Q: The target is a lysozyme inhibitor LprI-like N-terminal domain-containing protein from Paracoccaceae.

Target sequence: MFHLRLLLMLLPLCAPLAATAQPIPFHPDRTLDCLSDKKTATEGAACIGLAADLCRRETRGATEVEEAACVAAEANWWRDRMTAAYEAAQKEAKLRDVEFAKAISQGAPRMTDDLAAMQQAWTDWSEKRCFFEAARRRGKPDRMVVASDCLMRRTAEEALLLEEAAGRKR

Starting minibinder sequence: QKVSVKSRIYFLGFLYRFYKKYSEPGDKDFEQKFIKFQSQVVNDAAKEDGNKKHKKELVKLLKAIKAVFDKEYHEFYDSLISKL

Here is the predicted structure of the unmutated complex.
Amino acid sequence: MFHLRLLLMLLPLCAPLAATAQPIPFHPDRTLDCLSDKKTATEGAACIGLAADLCRRETRGATEVEEAACVAAEANWWRDRMTAAYEAAQKEAKLRDVEFAKAISQGAPRMTDDLAAMQQAWTDWSEKRCFFEAARRRGKPDRMVVASDCLMRRTAEEALLLEEAAGRKR
Amino acid sequence: QKVSVKSRIYFLGFLYRFYKKYSEPGDKDFEQKFIKFQSQVVNDAAKEDGNKKHKKELVKLLKAIKAVFDKEYHEFYDSLISKL
């Protein structure tokens, strides 16, 4: 009789259902409201982390996993913005390379190549920066959150800069 | 507006590369936290009809993670991969 109950108690160890059923309270509208009166990428930096902070405060009893999930939600939101701004810059750079094809044939650099090199250098730098920041937390319980927070902030900074550069060309 | 699966896969890869570089044998606390974190990404990718590139990228990443995690998690990773 109780052997079946023990087996039934072990069945809830199906981790995917428990881990995927708990949405976090991520509110990007608060970040958008903060940004709405900012004129520069530097001013916009004050809005970084707002949605993650609210998510963490609204998640009572949050462990490091929930804190990292809140940070990741904002980081992924910023990464989508960075990707869109980079794609807009790529379209413009392609048009400029066609417009200046003669200069390029004479040795001028391609704007598409310079844009790609810049963003790759940022990608490489941001990962190393964030790994170093988190590595300083060795032996501490918060390494996952520290690495995640760093990536969120570096990604948000790059998104804001790319968006600002695209806006200035209007 | 909707957060992309691609960005979620990138974030998972970032944490994996951090773990790979700085893990010590038997870092079970980080492994358990990472497993809980990654499950949402797999479920979102499994729901994307017709995007085989994201599924292939995720399968490659999960295989790489499995290779560095303790063998007690290998059946878990095999189960996740089989859903893709």

A: All structures and binding effects described here are computed predictions rather than measurements.

Q: What does Gly26→Ala do in the binder?

A: The modelled interface is essentially unchanged, so the starting design stays. Position 26 lies in the loop between the binder's first two helices, and neither glycine nor alanine keeps a steady hold on the target here.

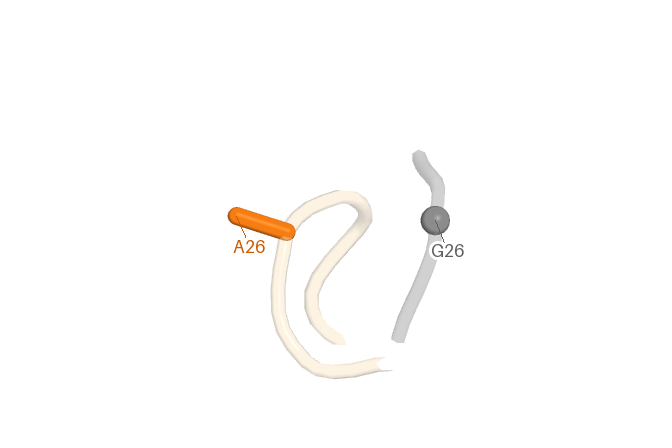
Gly26→Ala with the old binder overlaid on the new pose, old side chain gray and new orange; target residues, blue in close-ups, are too distant to appear. Only one of the repeated predictions is pictured each time, with dashes for its possible hydrogen bonds; the description keeps to bonds found in a majority of the models.

Q: What about Phe14→Arg, in the first helix?

A: The modelled interface deteriorates, and Phe14 stays. Its ring lies against target Glu127, Cys130, Phe131, Ala147 and Leu151. Arginine forms a salt bridge with Glu127 and a hydrogen bond to target Ser126, but gives up Cys130, Phe131 and Ala147. The polar gains apparently cannot repay the loss of a ring in this largely hydrophobic pocket.

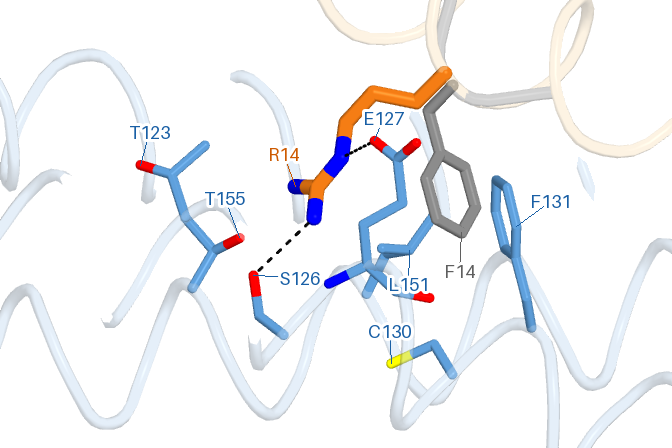
Phe14→Arg among target residues including Ser126, Glu127, Cys130, Phe131 and Leu151.

Q: How does Glu31→Ser fare in the second helix?

A: It improves the modelled interface, making this mutant the best design so far. Neither residue steadily touches the target, and the gains appear elsewhere: binder Arg8 meets target Asn76, binder Phe18 meets target Met144, and binder Phe34 meets target Ala68. A small, uncharged side chain may let the helices settle more closely.

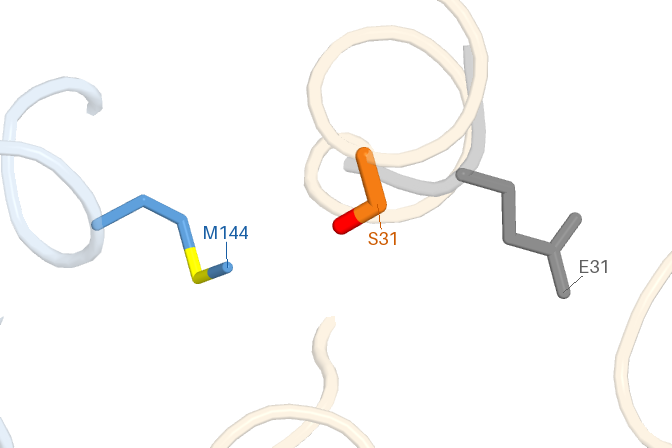
Glu31→Ser with target Met144.

Q: With Ser31 in place, what follows from Lys21→Trp?

A: The modelled interface deteriorates sharply, and the replacement is dropped. Lys21, in the first helix, only grazes target Phe131, and tryptophan finds no lasting partner. The binder shifts and loses the contacts that came with Ser31. The bulky ring may be hard to accommodate, though the local contacts do not explain so large an effect.

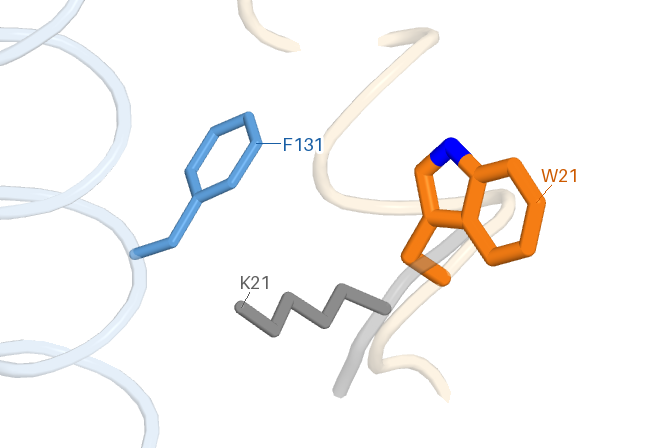
Lys21→Trp with target Phe131.

Q: And Gly26→Ala on the design carrying Ser31?

A: Here the modelled interface improves, and the mutant with both Ala26 and Ser31 becomes the best design so far. Alanine rests against target Gly139, whereas glycine has no steady partner. Binder Asp27 also reaches target Pro141, while binder Ser31 and Ile35 reach target Met144. Since the same replacement is neutral alongside Glu31, its benefit seems to depend on Ser31, perhaps because the loop can now come close enough to use a methyl group.

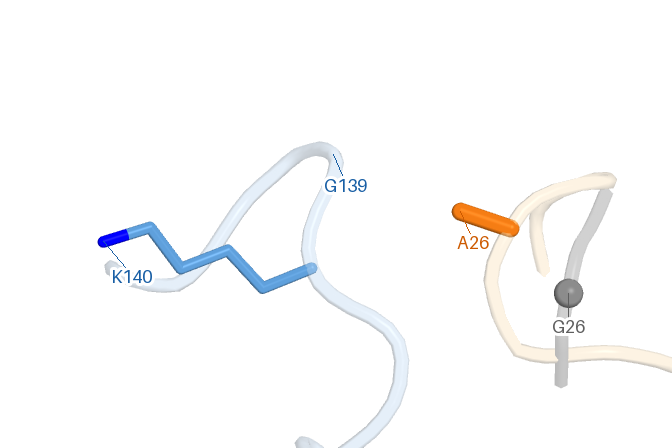
Gly26→Ala with target Gly139 and Lys140, the old binder overlaid on the new pose.

Q: What happens with Phe34→Thr, in the second helix?

A: There is little change in the modelled interface, so Phe34 remains. The ring spans target Val65, Ala68, Ala69 and Met144, while threonine keeps only Met144. That broader coverage appears dispensable.

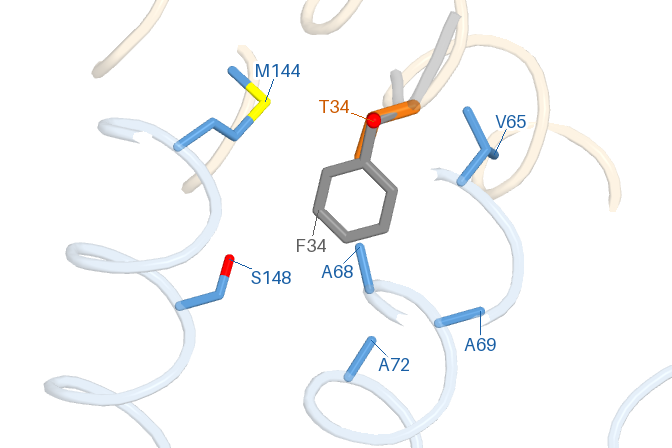
Phe34→Thr with target residues including Val65, Ala68, Ala69 and Met144.

Q: What is the effect of Tyr10→Ala, in the first helix?

A: The modelled interface holds level, and the replacement is not kept. Alanine still touches target Arg79, as tyrosine does, although binder Ser7 and Arg8 lose target Asn76. The aromatic ring seems to contribute little here.

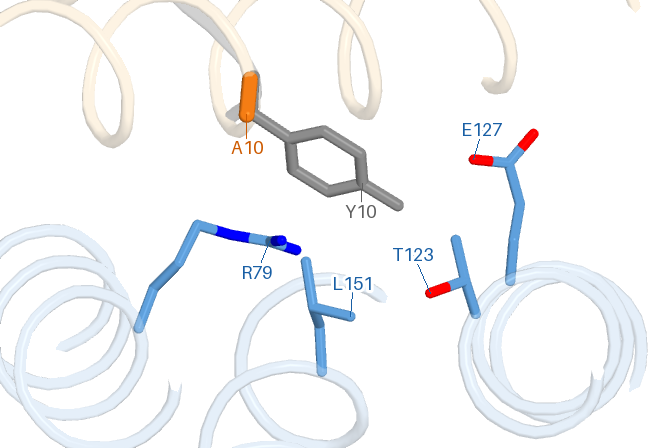
Tyr10→Ala with target Arg79, Thr123, Glu127 and Leu151.

Q: And Arg17→Tyr, further along that helix?

A: The modelled interface deteriorates severely, so Arg17 stays. Arginine lies against target Glu127 and Phe131 and forms a salt bridge with the glutamate. Tyrosine cannot supply that positive charge, which is a plausible cause, but the mutant cannot be placed reliably on the target, so its contacts are unknown.

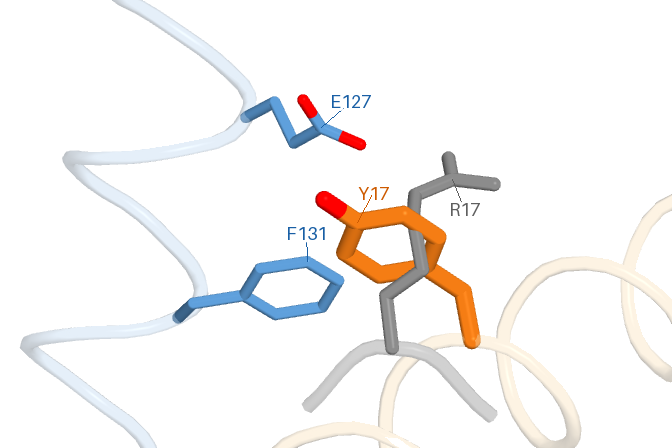
Arg17→Tyr with target Glu127 and Phe131.

Q: How does the loop respond to Ala26→Gln?

A: The modelled interface is about the same, and alanine is retained. Where alanine sits against target Gly139, glutamine just brushes Gly139 and Pro141. A longer neutral side chain seems to be tolerated without adding anything.

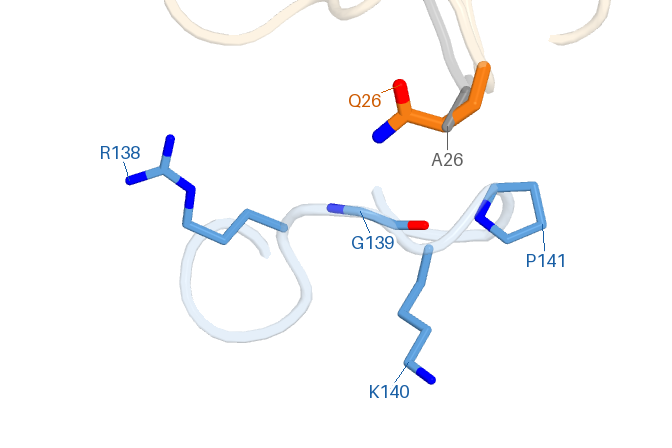
Ala26→Gln with target Arg138, Gly139, Lys140 and Pro141.

Q: What does Phe34→Gln do?

A: It leaves the modelled interface much as it is, and Phe34 stays. Glutamine keeps target Ala68 and Met144 but lets go of Val65 and Ala69. Together with threonine, this suggests that the position needs no aromatic ring.

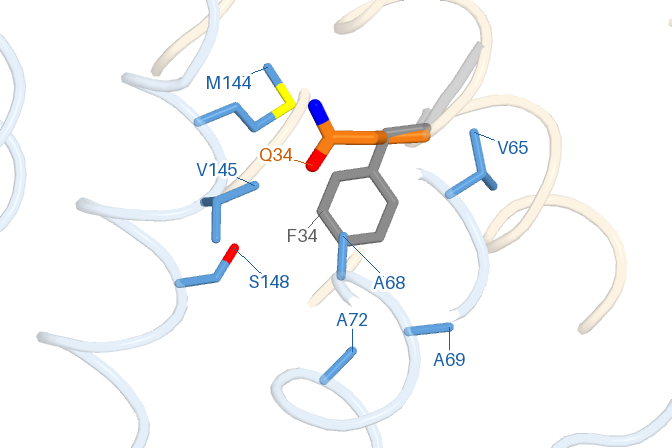
Phe34→Gln with target residues including Val65, Ala68, Ala69 and Met144.

Q: What about Glu24→Asp, in the loop after the first helix?

A: The modelled interface deteriorates greatly, and Glu24 is kept. Glutamate forms a salt bridge with target Arg143 and a hydrogen bond to the backbone of target Gly139. Aspartate holds neither, the binder moves, and binder Ala26 loses Gly139 too. The charge is the same but the side chain is one methylene shorter, so reach is probably what matters.

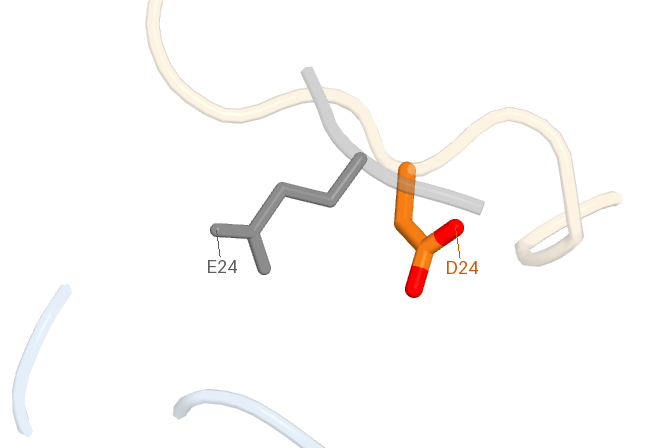
Glu24→Asp with the old binder overlaid on the new pose and no target residue near enough to draw.

Q: How does Ala26→Lys turn out?

A: This mutant's modelled interface deteriorates steeply, so alanine stays. The contact with target Gly139 disappears, lysine finds no stable substitute, and the binder changes position. Because glutamine is tolerated, length alone is an unlikely cause. The positive charge may be unwelcome near target Arg138, Lys140 and Arg143.

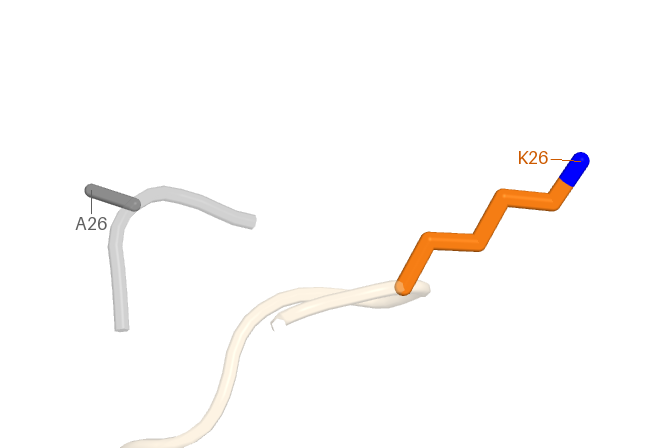
Ala26→Lys with the old binder overlaid on the new pose and no target residue within drawing range.

Q: What comes of Phe37→Trp, in the second helix?

A: The modelled interface neither improves nor deteriorates appreciably, and Phe37 remains. Both rings lie against target Val65, Glu66 and Ala69, with tryptophan trading target Ile24 for Pro23. This patch appears to accept either aromatic residue.

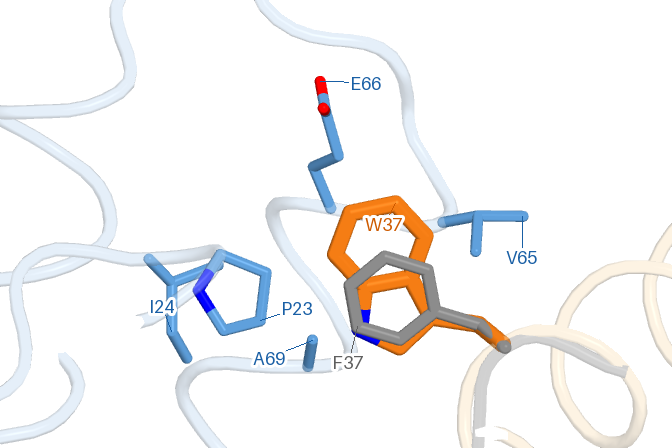
Phe37→Trp with target Pro23, Ile24, Val65, Glu66 and Ala69.

Q: And Gln1→Lys, at the binder's N-terminus?

A: It makes no real difference to the modelled interface and is not adopted. Glutamine only skims target Pro28, and lysine has no steady contact, so there is probably little at stake at this end of the chain.

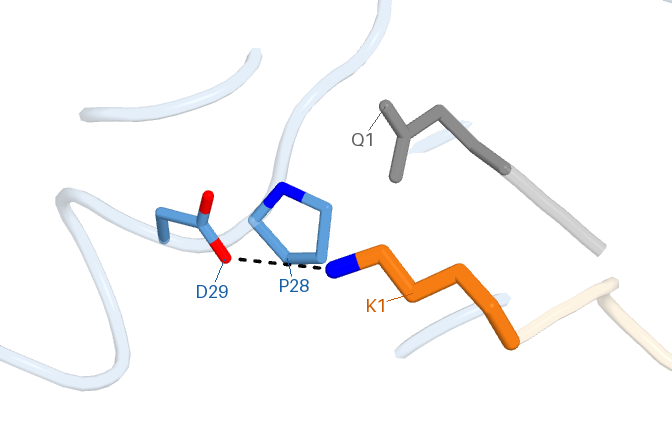
Gln1→Lys with target Pro28 and Asp29.

Q: What does Tyr19→Met do in the first helix?

A: The modelled interface stays roughly level, and Tyr19 is retained. Tyrosine rests on target Met144, which the new methionine touches only lightly. This particular contact seems able to loosen at little cost.

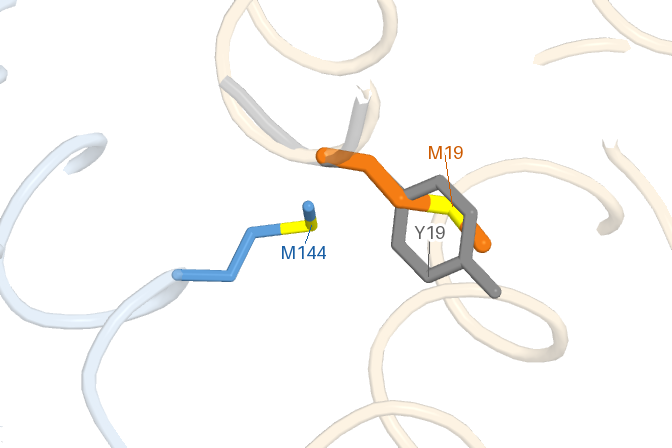
Tyr19→Met with target Met144.

Q: How about Tyr10→Asp?

A: The modelled interface is largely unaffected, so tyrosine stays. Aspartate keeps the contact with target Arg79 and adds a salt bridge to it, while binder Ser7 and Arg8 lose target Asn76. The changes may cancel, or the charge pair may gain little over interacting with water.

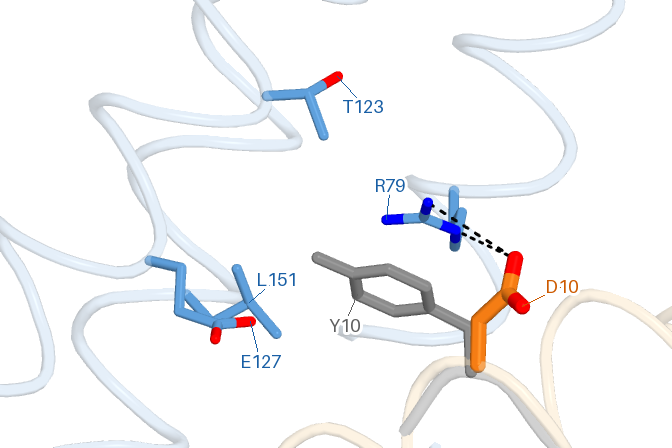
Tyr10→Asp with target Arg79, Thr123, Glu127 and Leu151.

Q: What happens with Phe30→Val, in the second helix?

A: The modelled interface deteriorates, and the replacement is set aside. Phenylalanine reaches target Glu64, Val65, Ala68 and Val145, whereas valine meets only Met144. Binder Tyr22 also loses target Ala135, and binder Asp27 loses target Pro141. Valine is probably too short to bridge the target's helices as the ring does.

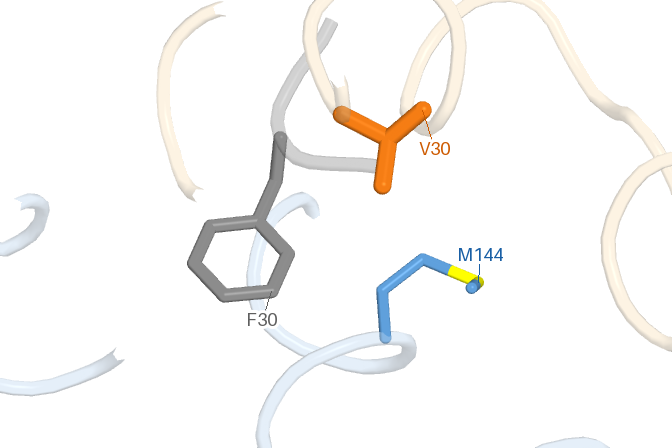
Phe30→Val with target Met144, the old binder overlaid on the new pose.

Q: And Tyr10→Trp?

A: The modelled interface comes out about even, and Tyr10 stays. Tryptophan extends beyond target Arg79 to Leu151 and Thr155, while binder Arg8 loses target Asn76. Small, acidic and large aromatic residues all fare alike here, suggesting a permissive position where extra contacts bring little.

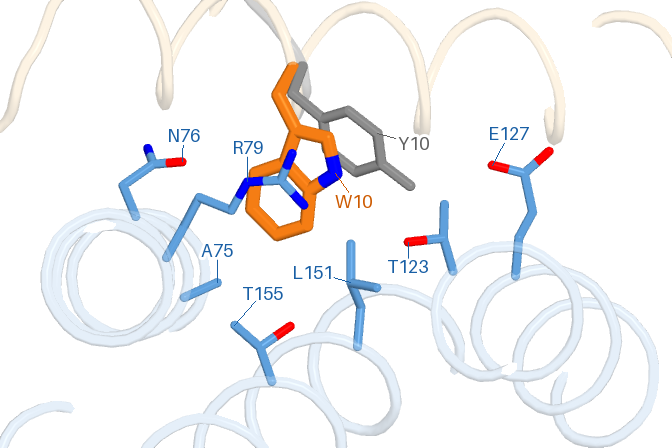
Tyr10→Trp with target residues including Asn76, Arg79, Leu151 and Thr155.

Q: Which design is best overall?

A: It is Gly26→Ala/Glu31→Ser, whose modelled interface improves greatly on the starting one and is predicted with confidence.

Its sequence: QKVSVKSRIYFLGFLYRFYKKYSEPADKDFSQKFIKFQSQVVNDAAKEDGNKKHKKELVKLLKAIKAVFDKEYHEFYDSLISKL

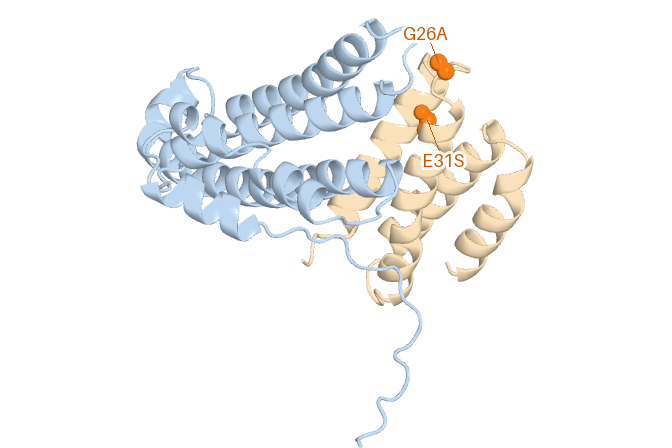
The whole final complex, target pale blue and binder pale orange, with the Gly26→Ala/Glu31→Ser side chains as orange spheres.

Q: What does this target want from a binder?

A: The predictions favor aromatic packing flanked by well-placed charges. Binder Phe14 fills the pocket around target Cys130, Phe131 and Leu151, and binder Phe30 bridges target Val65, Ala68 and Val145. A positive Arg17 pairs with target Glu127, and Glu24 has the charge and length to reach target Arg143 and Gly139. Binder Phe11 and Phe18 also pack broadly, and Ser4 and Ser7 hydrogen-bond to target Asp80, though no mutant tests them.

Near target Gly139 and Met144, the predictions favor small, neutral residues: serine at binder position 31 and, alongside it, alanine at 26. Binder positions 1, 10, 19, 34 and 37 accept the replacements tried without benefit. The changes predicted to be worth avoiding are arginine at 14, tyrosine at 17, tryptophan at 21, the shorter aspartate at 24, lysine at 26 beside the target's basic loop, and valine at 30.